Mutations in a helical minibinder against a bacterial SnoaL-like protein

The binder covers a surface of a bacterial SnoaL-like domain-containing protein where a helix lies beside several strands and their loops. The patch mixes aliphatic side chains with acidic and basic ones, and leaves some backbone open to hydrogen bonding.

Target sequence: MQTNKDILIRANEAVAAGRYEEFLSYCDDDSVWTFVGDEVLEGKVAIRSYMEKTYIEPPIFDVEQLVGEGDYVTAVGKITLTDAHKKSTVYDYCDIWRVKEGKLFTLKAFVIENK

Starting binder, 81 residues: SPEDMSIPELLAFMRQILENRGGGLGDDRRERLNAILDKIEDDYNEAEAAADEDDEDAAYALDALDERLRNQYNSMMAALQ

Structure prediction before any mutation:
Amino acid sequence: MQTNKDILIRANEAVAAGRYEEFLSYCDDDSVWTFVGDEVLEGKVAIRSYMEKTYIEPPIFDVEQLVGEGDYVTAVGKITLTDAHKKSTVYDYCDIWRVKEGKLFTLKAFVIENK
Amino acid sequence: SPEDMSIPELLAFMRQILENRGGGLGDDRRERLNAILDKIEDDYNEAEAAADEDDEDAAYALDALDERLRNQYNSMMAALQ
């Protein structure tokens, strides 16, 4: 039986490979992403547009801890993003996902540059 | 097979894969992936030293590192496809 942690793991593998439409297939149609201190993305159109603009190359995840309880899965670690000038920046991150009916539904994300 | 490997064996295997197949990733991404493996190795050595002193927290740390490393292996292989 697939756990909520397994759903997130498979979705992140798709993102890491640059298979963004496969990632979106794990998401609920009404998904909402909240980047704390920044922006809120409502629905797959907004999320797809964000991924296209932000992920110049697929992000590199280092998930140091993965905790699942009830409908929630929390991933804590580091994410590496590459900008348009091919410069990579490492951020500390905490992604709090809520899963609904086997789909990634909401994300509350804390993404902090730690130089 | 990777699922039968110990943490040190899987680390060595992953480094070899990056050396042999990592050319398409670019220098920055290969360097970052190697840095992640180096950090996992450092954390492993610390946890193993603590386990030699019969520290039960060390056993938990080793289990967490195994999960972290296997997730990293799967993500790396997906990125290399």

The target's helix presents Lys5, Ile9, Glu13 and Ala16. Alongside runs a stretch of strand from Ile60 to Leu66, preceded by Glu57 and Pro58 in a loop, and further strand residues from Lys78 to Val90 extend the site. The binder meets this surface with its second and third helices.

All structures and binding effects described here are computed, and none has been measured. Each mutant of the binder is compared with its parent, the best design up to that point.

Mutant 1. Ile36Leu, Lys39Met and Asn74Ala are made together. In the starting binder, Ile36 in helix 2 rests against target Asp62, Asn74 in helix 3 lies against target Glu13, and Lys39 has no lasting partner. Predicted affinity decreases sharply, and the starting design remains the parent. The mutant cannot be placed reliably on the target. Altered branching at position 36 or lost bulk at 74 may spoil the fit, but the effects cannot be separated.

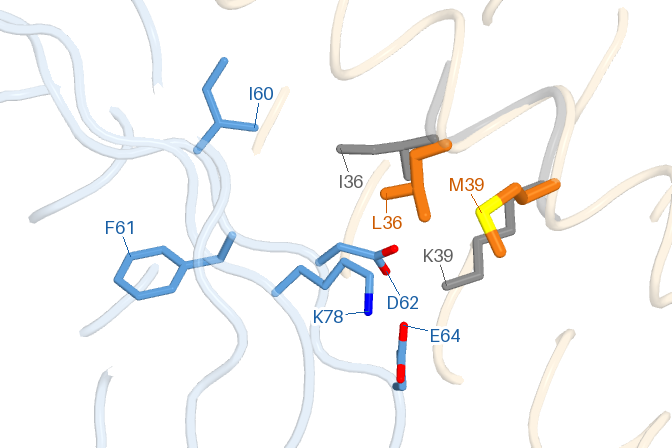
Lys39Met and Ile36Leu are overlaid on the parent's pose near target Ile60, Asp62 and Lys78, with old side chains gray, new ones orange and target residues blue. In every panel, a dashed line is a polar contact in that particular model; a bond that most other predictions lack is treated as absent in the text.

Mutant 2. The mutations are Arg29Tyr, Lys39Trp and Arg68Lys. Arg29 in helix 2 lies across target Glu57, Pro58 and Ile60, forming a salt bridge with the glutamate and a hydrogen bond to the proline backbone. Arg68 in helix 3 pairs with target Asp62 and touches Glu64, while Lys39 is free. The predicted effect is strongly negative. No dependable binding geometry emerges, perhaps because neither tyrosine nor lysine reproduces arginine's broad, charged array of hydrogen-bond donors.

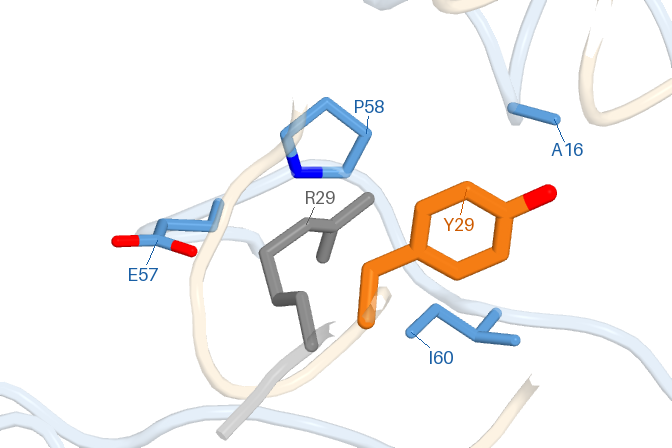
Arg29Tyr is superimposed on the parent's pose beside target Glu57, Pro58 and Ile60.

Mutant 3. Arg29Leu and Asn74His accompany Arg32Glu. Besides the contacts of Arg29 and Asn74, this involves those of Arg32 in helix 2, which covers target Ile60, Thr80 and Val90 and hydrogen-bonds to the threonine. Predicted affinity is far lower. The binder's position becomes uncertain. Removing both positive charges and adding a negative one plausibly suits the acidic neighbourhood of target Glu57 and Asp62 poorly.

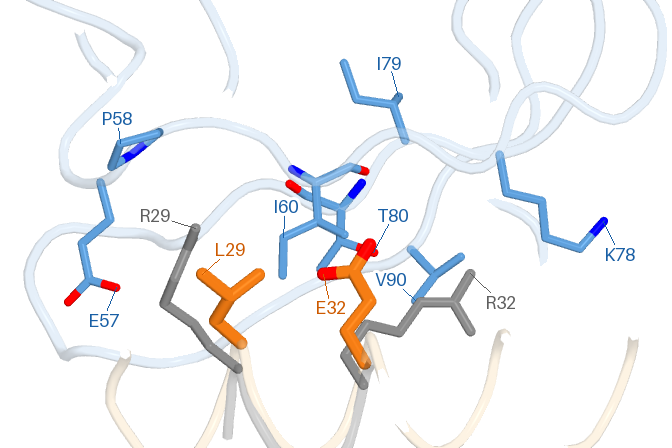
Arg32Glu and Arg29Leu are laid onto the parent's pose near target Glu57, Ile60, Thr80 and Val90.

Mutant 4. This mutant combines Leu33Val, Arg68Leu and Ala78Ile. Binder Leu33 leans on target Ile60, Arg68 bridges to target Asp62, and Ala78 grazes target Glu13, Ala17 and Arg19. The combination is predicted to diminish binding greatly. No trustworthy complex is obtained. Leucine cannot supply the salt bridge, although a shorter residue at 33 or a bulkier one at 78 could also contribute.

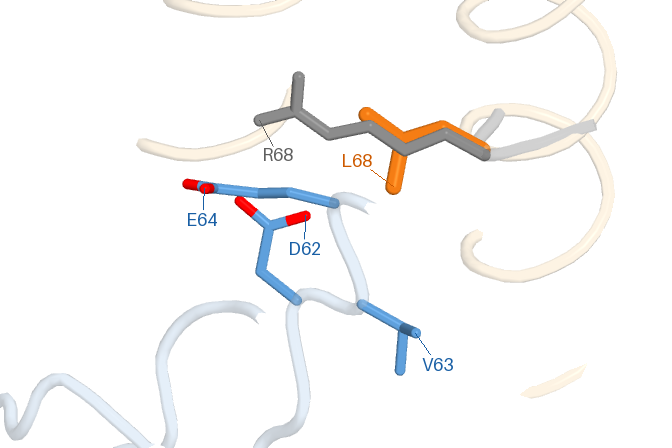
Arg68Leu is overlaid on the parent's pose opposite target Asp62, Val63 and Glu64.

Mutant 5. Glu67Tyr alone replaces the helix 3 residue that forms a salt bridge with target Lys5. Predicted affinity decreases. The arrangement of the complex is now doubtful, and the likeliest explanation is that a neutral ring cannot stand in for the carboxylate opposite the lysine.

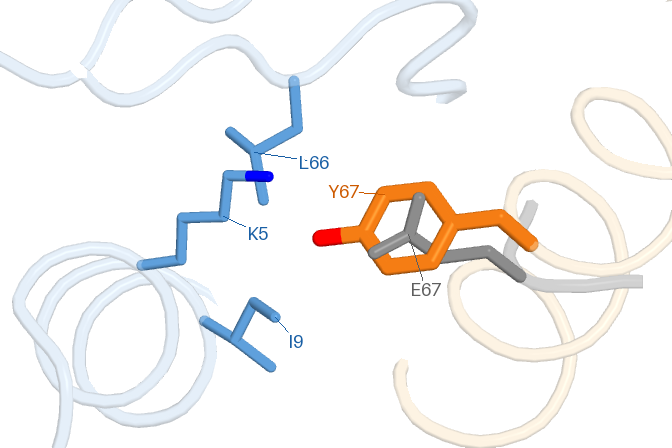
Glu67Tyr is shown with target Lys5, Ile9 and Leu66.

Mutant 6. Arg32Asn, Gln72Leu and Ala79Glu span both contacting helices. Arg32 sits over target Ile60, Thr80 and Val90, Gln72 hydrogen-bonds to the backbone of target Phe61, and Ala79 brushes target Ala16 and Ala17. Predicted affinity is much lower than the parent's. The new contacts cannot be assigned, but asparagine probably lacks arginine's reach, and a leucine side chain cannot form a hydrogen bond.

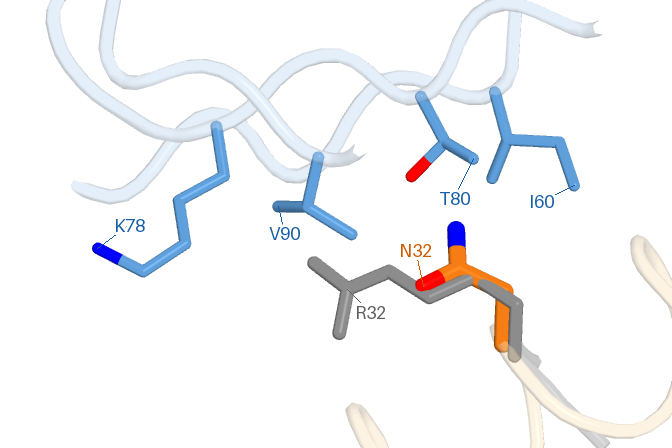
Arg32Asn is placed on the parent's pose among target Ile60, Lys78, Thr80 and Val90.

Mutant 7. Asp28Pro is joined by Ile36Glu and Ala79Val. Asp28 in helix 2 just reaches target Lys86 and Ser88, Ile36 contacts target Asp62, and Ala79 skims the target helix. The predicted effect is large and negative. The binder finds no well-defined position. Glutamate at 36 may be repelled by target Asp62, and the proline could also disturb its helix.

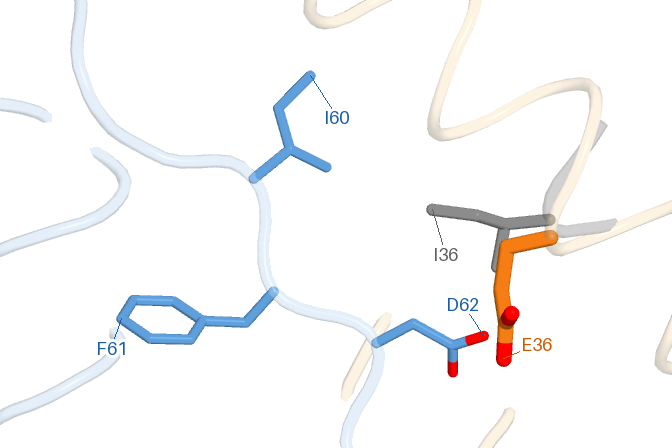
Ile36Glu is superimposed on the parent's pose next to target Ile60, Phe61 and Asp62.

Mutant 8. Asn71Tyr changes a helix 3 residue that makes only glancing contact with target Ile9. Predicted affinity increases, and this mutant becomes the parent. The tyrosine settles against target Ile9 and Val63. Its ring appears to cover nonpolar surface between the target's helix and strand that the small, polar asparagine leaves unused.

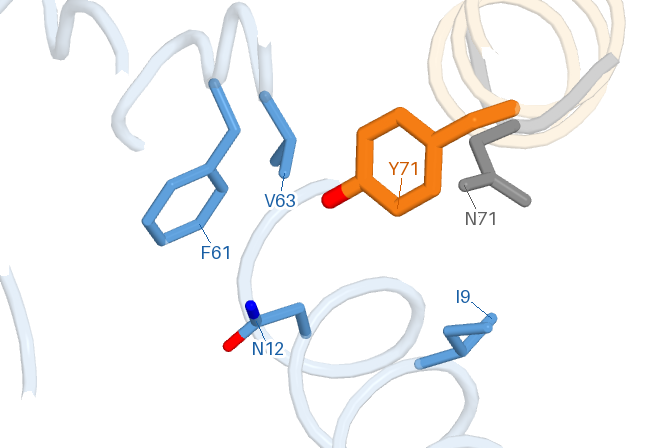
Asn71Tyr appears with target Ile9, Asn12, Phe61 and Val63.

Mutant 9. Asn20Glu is paired with Asn74Pro. Asn20 in helix 1 has no regular target contact, and in this parent Asn74 only grazes target Glu13. The pair is predicted to boost binding, and both mutations are carried forward. Glu20 remains unengaged, whereas Pro74 fits against target Ile9 and Glu13. Elsewhere, binder Asp28, Arg29 and Tyr71 gain contact with target Ser88, Thr82 and Leu66, respectively. Proline is often costly in a helix, but here its compact ring may let the binder seat more closely, although its contribution is not isolated.

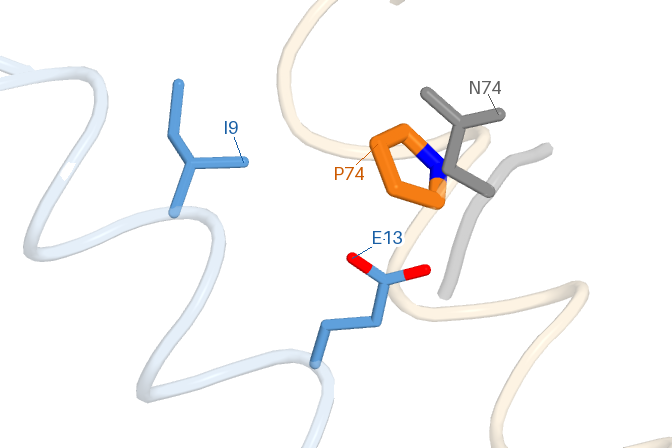
Asn74Pro faces target Ile9 and Glu13.

Mutant 10. Tyr71Phe and Pro74Asp alter adjacent turns of helix 3, where Tyr71 contacts target Ile9, Val63 and Leu66, and Pro74 meets target Ile9 and Glu13. Predicted affinity decreases steeply. Phe71 lies instead against target Asn12, Glu13 and Phe61, and Asp74 puts its negative charge near that of Glu13. Helix 2 loses its contacts with target Ser88 and Thr82. Repulsion may displace the binder, with loss of the tyrosine hydroxyl a possible further cause.

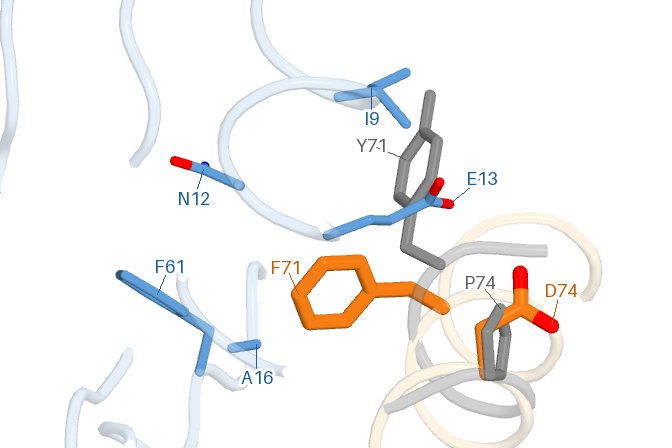
Tyr71Phe and Pro74Asp are shown near target Ile9, Asn12, Glu13 and Phe61, with the parent laid onto the mutant's pose.

Mutant 11. Ser1Asn, Asp28Glu and Asp63Arg are introduced. Of the original residues, only Asp28 engages the target, touching Ser88 and hydrogen-bonding to its backbone. Predicted affinity is essentially unchanged, so the parent is kept. Glu28 retains the hydrogen bond and adds a salt bridge with target Lys87, while Asn1 and Arg63 find no steady partners. An exposed ion pair may gain little over solvation by water, or the other mutations may offset it.

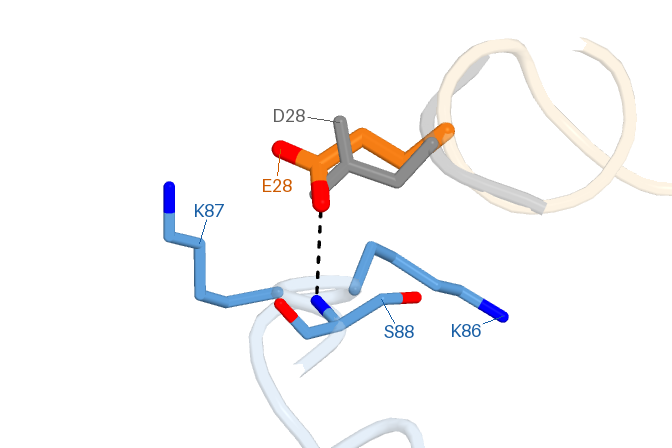
Asp28Glu is drawn beside target Lys86, Lys87 and Ser88.

Mutant 12. Gln72Phe and Ser75Lys both fall in helix 3. Gln72 bonds to the backbone of target Phe61, and Ser75 lightly touches target Ala16 and Phe61. The predicted effect is negative. Lys75 makes fuller contact with both, but Phe72 only skims target Ile60 and Phe61. The salt bridges from binder Arg32 to target Asp62 and binder Glu67 to target Lys5 disappear, as does the contact of Ala78 with target Glu13. The added bulk seems not to repay the lost polar interactions.

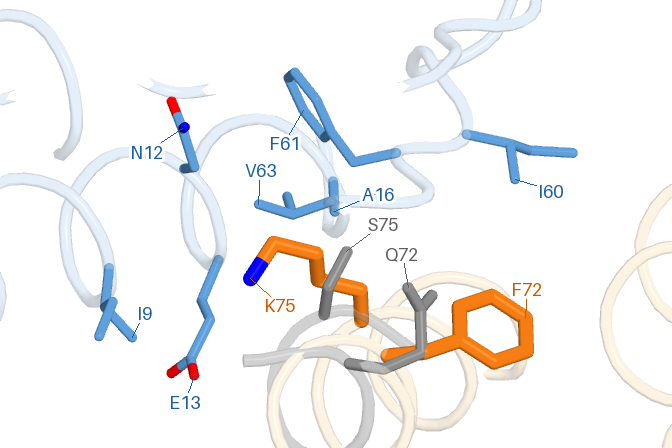
Ser75Lys and Gln72Phe appear with target Glu13, Ala16, Ile60 and Phe61.

Mutant 13. Arg68Tyr replaces the arginine paired with target Asp62, and Pro74His replaces the ring resting on target Ile9 and Glu13. Together they are predicted to diminish binding severely. The mutant has no reliable orientation on the target. Loss of the salt bridge and crowding by histidine are both reasonable explanations.

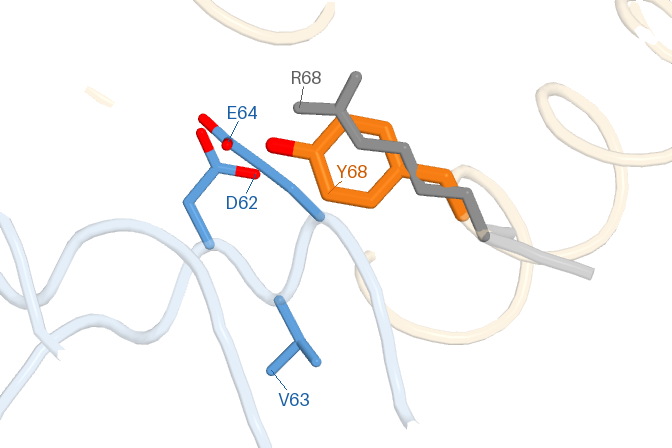
Arg68Tyr is overlaid on the parent's pose by target Asp62, Val63 and Glu64.

Mutant 14. Tyr71Glu and Gln72Phe exchange the ring on target Ile9, Val63 and Leu66 and the amide bonded to target Phe61. Predicted affinity is far lower. Both new side chains make only marginal contact. Binder Arg32 also parts from target Ile60 and Asp62, and Glu67 from target Lys5. The loss exceeds that in mutant 12, which shares Gln72Phe, suggesting that a carboxylate is ill suited to the nonpolar patch.

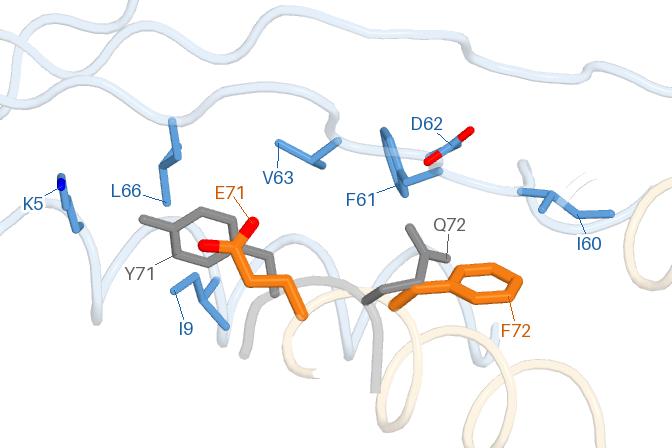
Tyr71Glu and Gln72Phe are shown with target Ile9, Phe61, Val63 and Leu66.

Mutant 15. Arg29His is the sole mutation. In this parent, Arg29 stretches over target Glu57, Ile60 and Thr82 and hydrogen-bonds to the backbone of Pro58. The predicted effect is strongly negative. His29 keeps only the contact with target Ile60, presumably because the shorter, mostly neutral side chain cannot reach the loop or complement its charge.

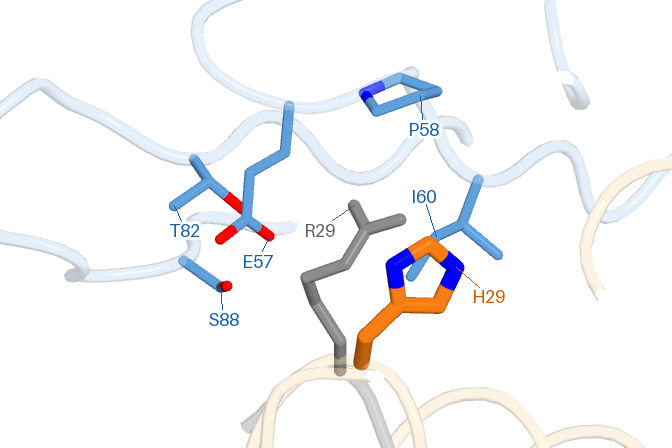
Arg29His is seen among target Glu57, Pro58, Ile60 and Thr82.

Mutant 16. Arg29Lys alters the same loop-binding arginine, and Gln81Asp changes the binder's last residue, which has no steady partner. Predicted affinity decreases. Lys29 keeps the backbone hydrogen bond and the contact with target Ile60, and pairs with target Glu57, but it misses Thr82. Asp81 forms a salt bridge with target Arg19. Meanwhile, binder Asp28 loses its hydrogen bond to target Ser88, and Arg32 its packing against target Thr80. Lysine thus appears to be only a partial substitute for arginine, although Gln81Asp may share responsibility.

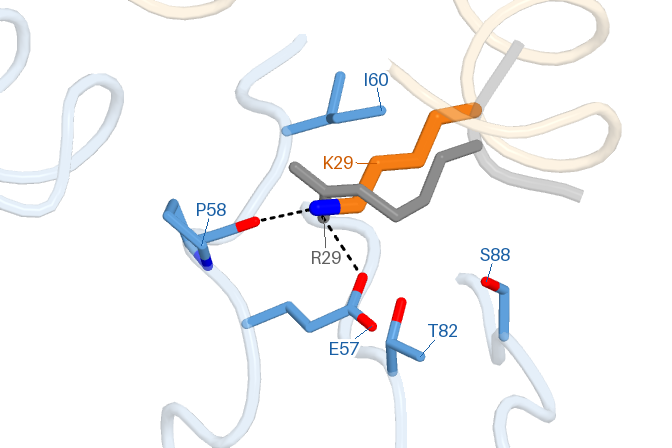
Arg29Lys is drawn with target Glu57, Pro58, Ile60 and Thr82.

Mutant 17. Leu25Ile, Asp28Glu and Asn34Arg are combined. Asp28 touches target Ser88 and bonds to its backbone, whereas Leu25 in helix 1 and Asn34 in helix 2 make no consistent target contact. Predicted affinity is higher, and all three mutations pass into the parent. Glu28 preserves the interactions with target Ser88 and also lies against Lys87, while Ile25 and Arg34 remain unengaged. Because mutant 11 also contains Asp28Glu and shows no gain, the contacts alone do not explain the result.

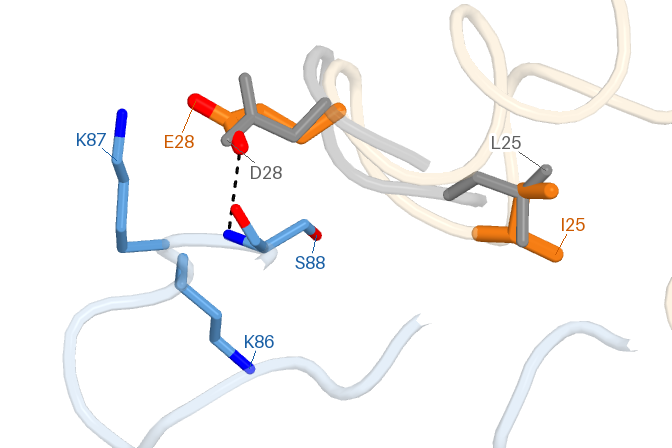
Asp28Glu and Leu25Ile are shown with target Lys86, Lys87 and Ser88.

Mutant 18. Tyr71Met substitutes a sulfur-containing chain for the ring that covers target Ile9, Val63 and Leu66. The mutation is predicted to diminish binding. Methionine reaches the same residues, but binder Gln72 loses a hydrogen bond to the backbone of target Val63, and Pro74 separates from target Ile9. The rigid tyrosine may hold its neighbours in register better than a flexible chain does.

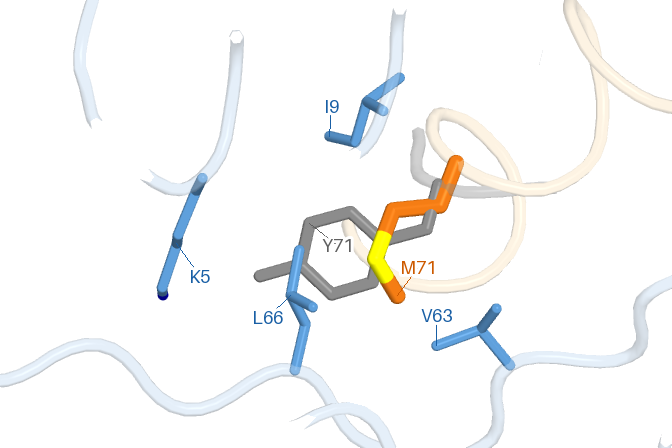
Tyr71Met appears with target Lys5, Ile9, Val63 and Leu66.

The best design overall is mutant 17. It carries Asn20Glu, Leu25Ile, Asp28Glu, Asn34Arg, Asn71Tyr and Asn74Pro. Its interface is modelled with confidence, and its predicted affinity is far higher than that of the starting binder.

Final sequence: SPEDMSIPELLAFMRQILEERGGGIGDERRERLRAILDKIEDDYNEAEAAADEDDEDAAYALDALDERLRYQYPSMMAALQ

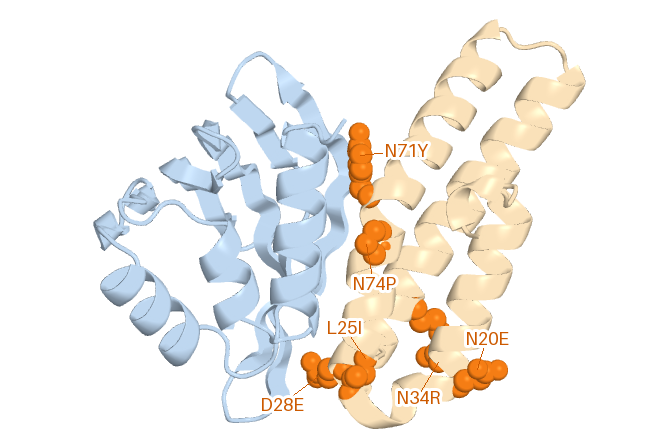
The whole final complex is shown with the target pale blue, the binder pale orange and the side chains that differ from the start as orange spheres.

Against this target, the predictions favor nonpolar packing flanked by matched charges and hydrogen bonds to the target backbone. On binder helix 3, they favor tyrosine at 71 over target Ile9, Val63 and Leu66, with a compact proline at 74. Around these, Glu67 pairs with target Lys5, Arg68 pairs with target Asp62, Gln72 bonds to the strand backbone, and the small Ala78 lies against the target helix. On helix 2, they favor long arginines at 29 and 32, which cover target Ile60 while reaching polar partners, and they retain aliphatic Leu33 and Ile36. Either acidic residue at 28 can bond to target Ser88.

The predictions disfavor shortening Arg29, trading the charge of Glu67 for a ring, and replacing Tyr71 even with another hydrophobic residue. On the less direct evidence of combined mutations, they also argue against carboxylates at binder positions 32, 36, 71 and 74, hydrophobic residues at 72, and the loss of arginine at 68.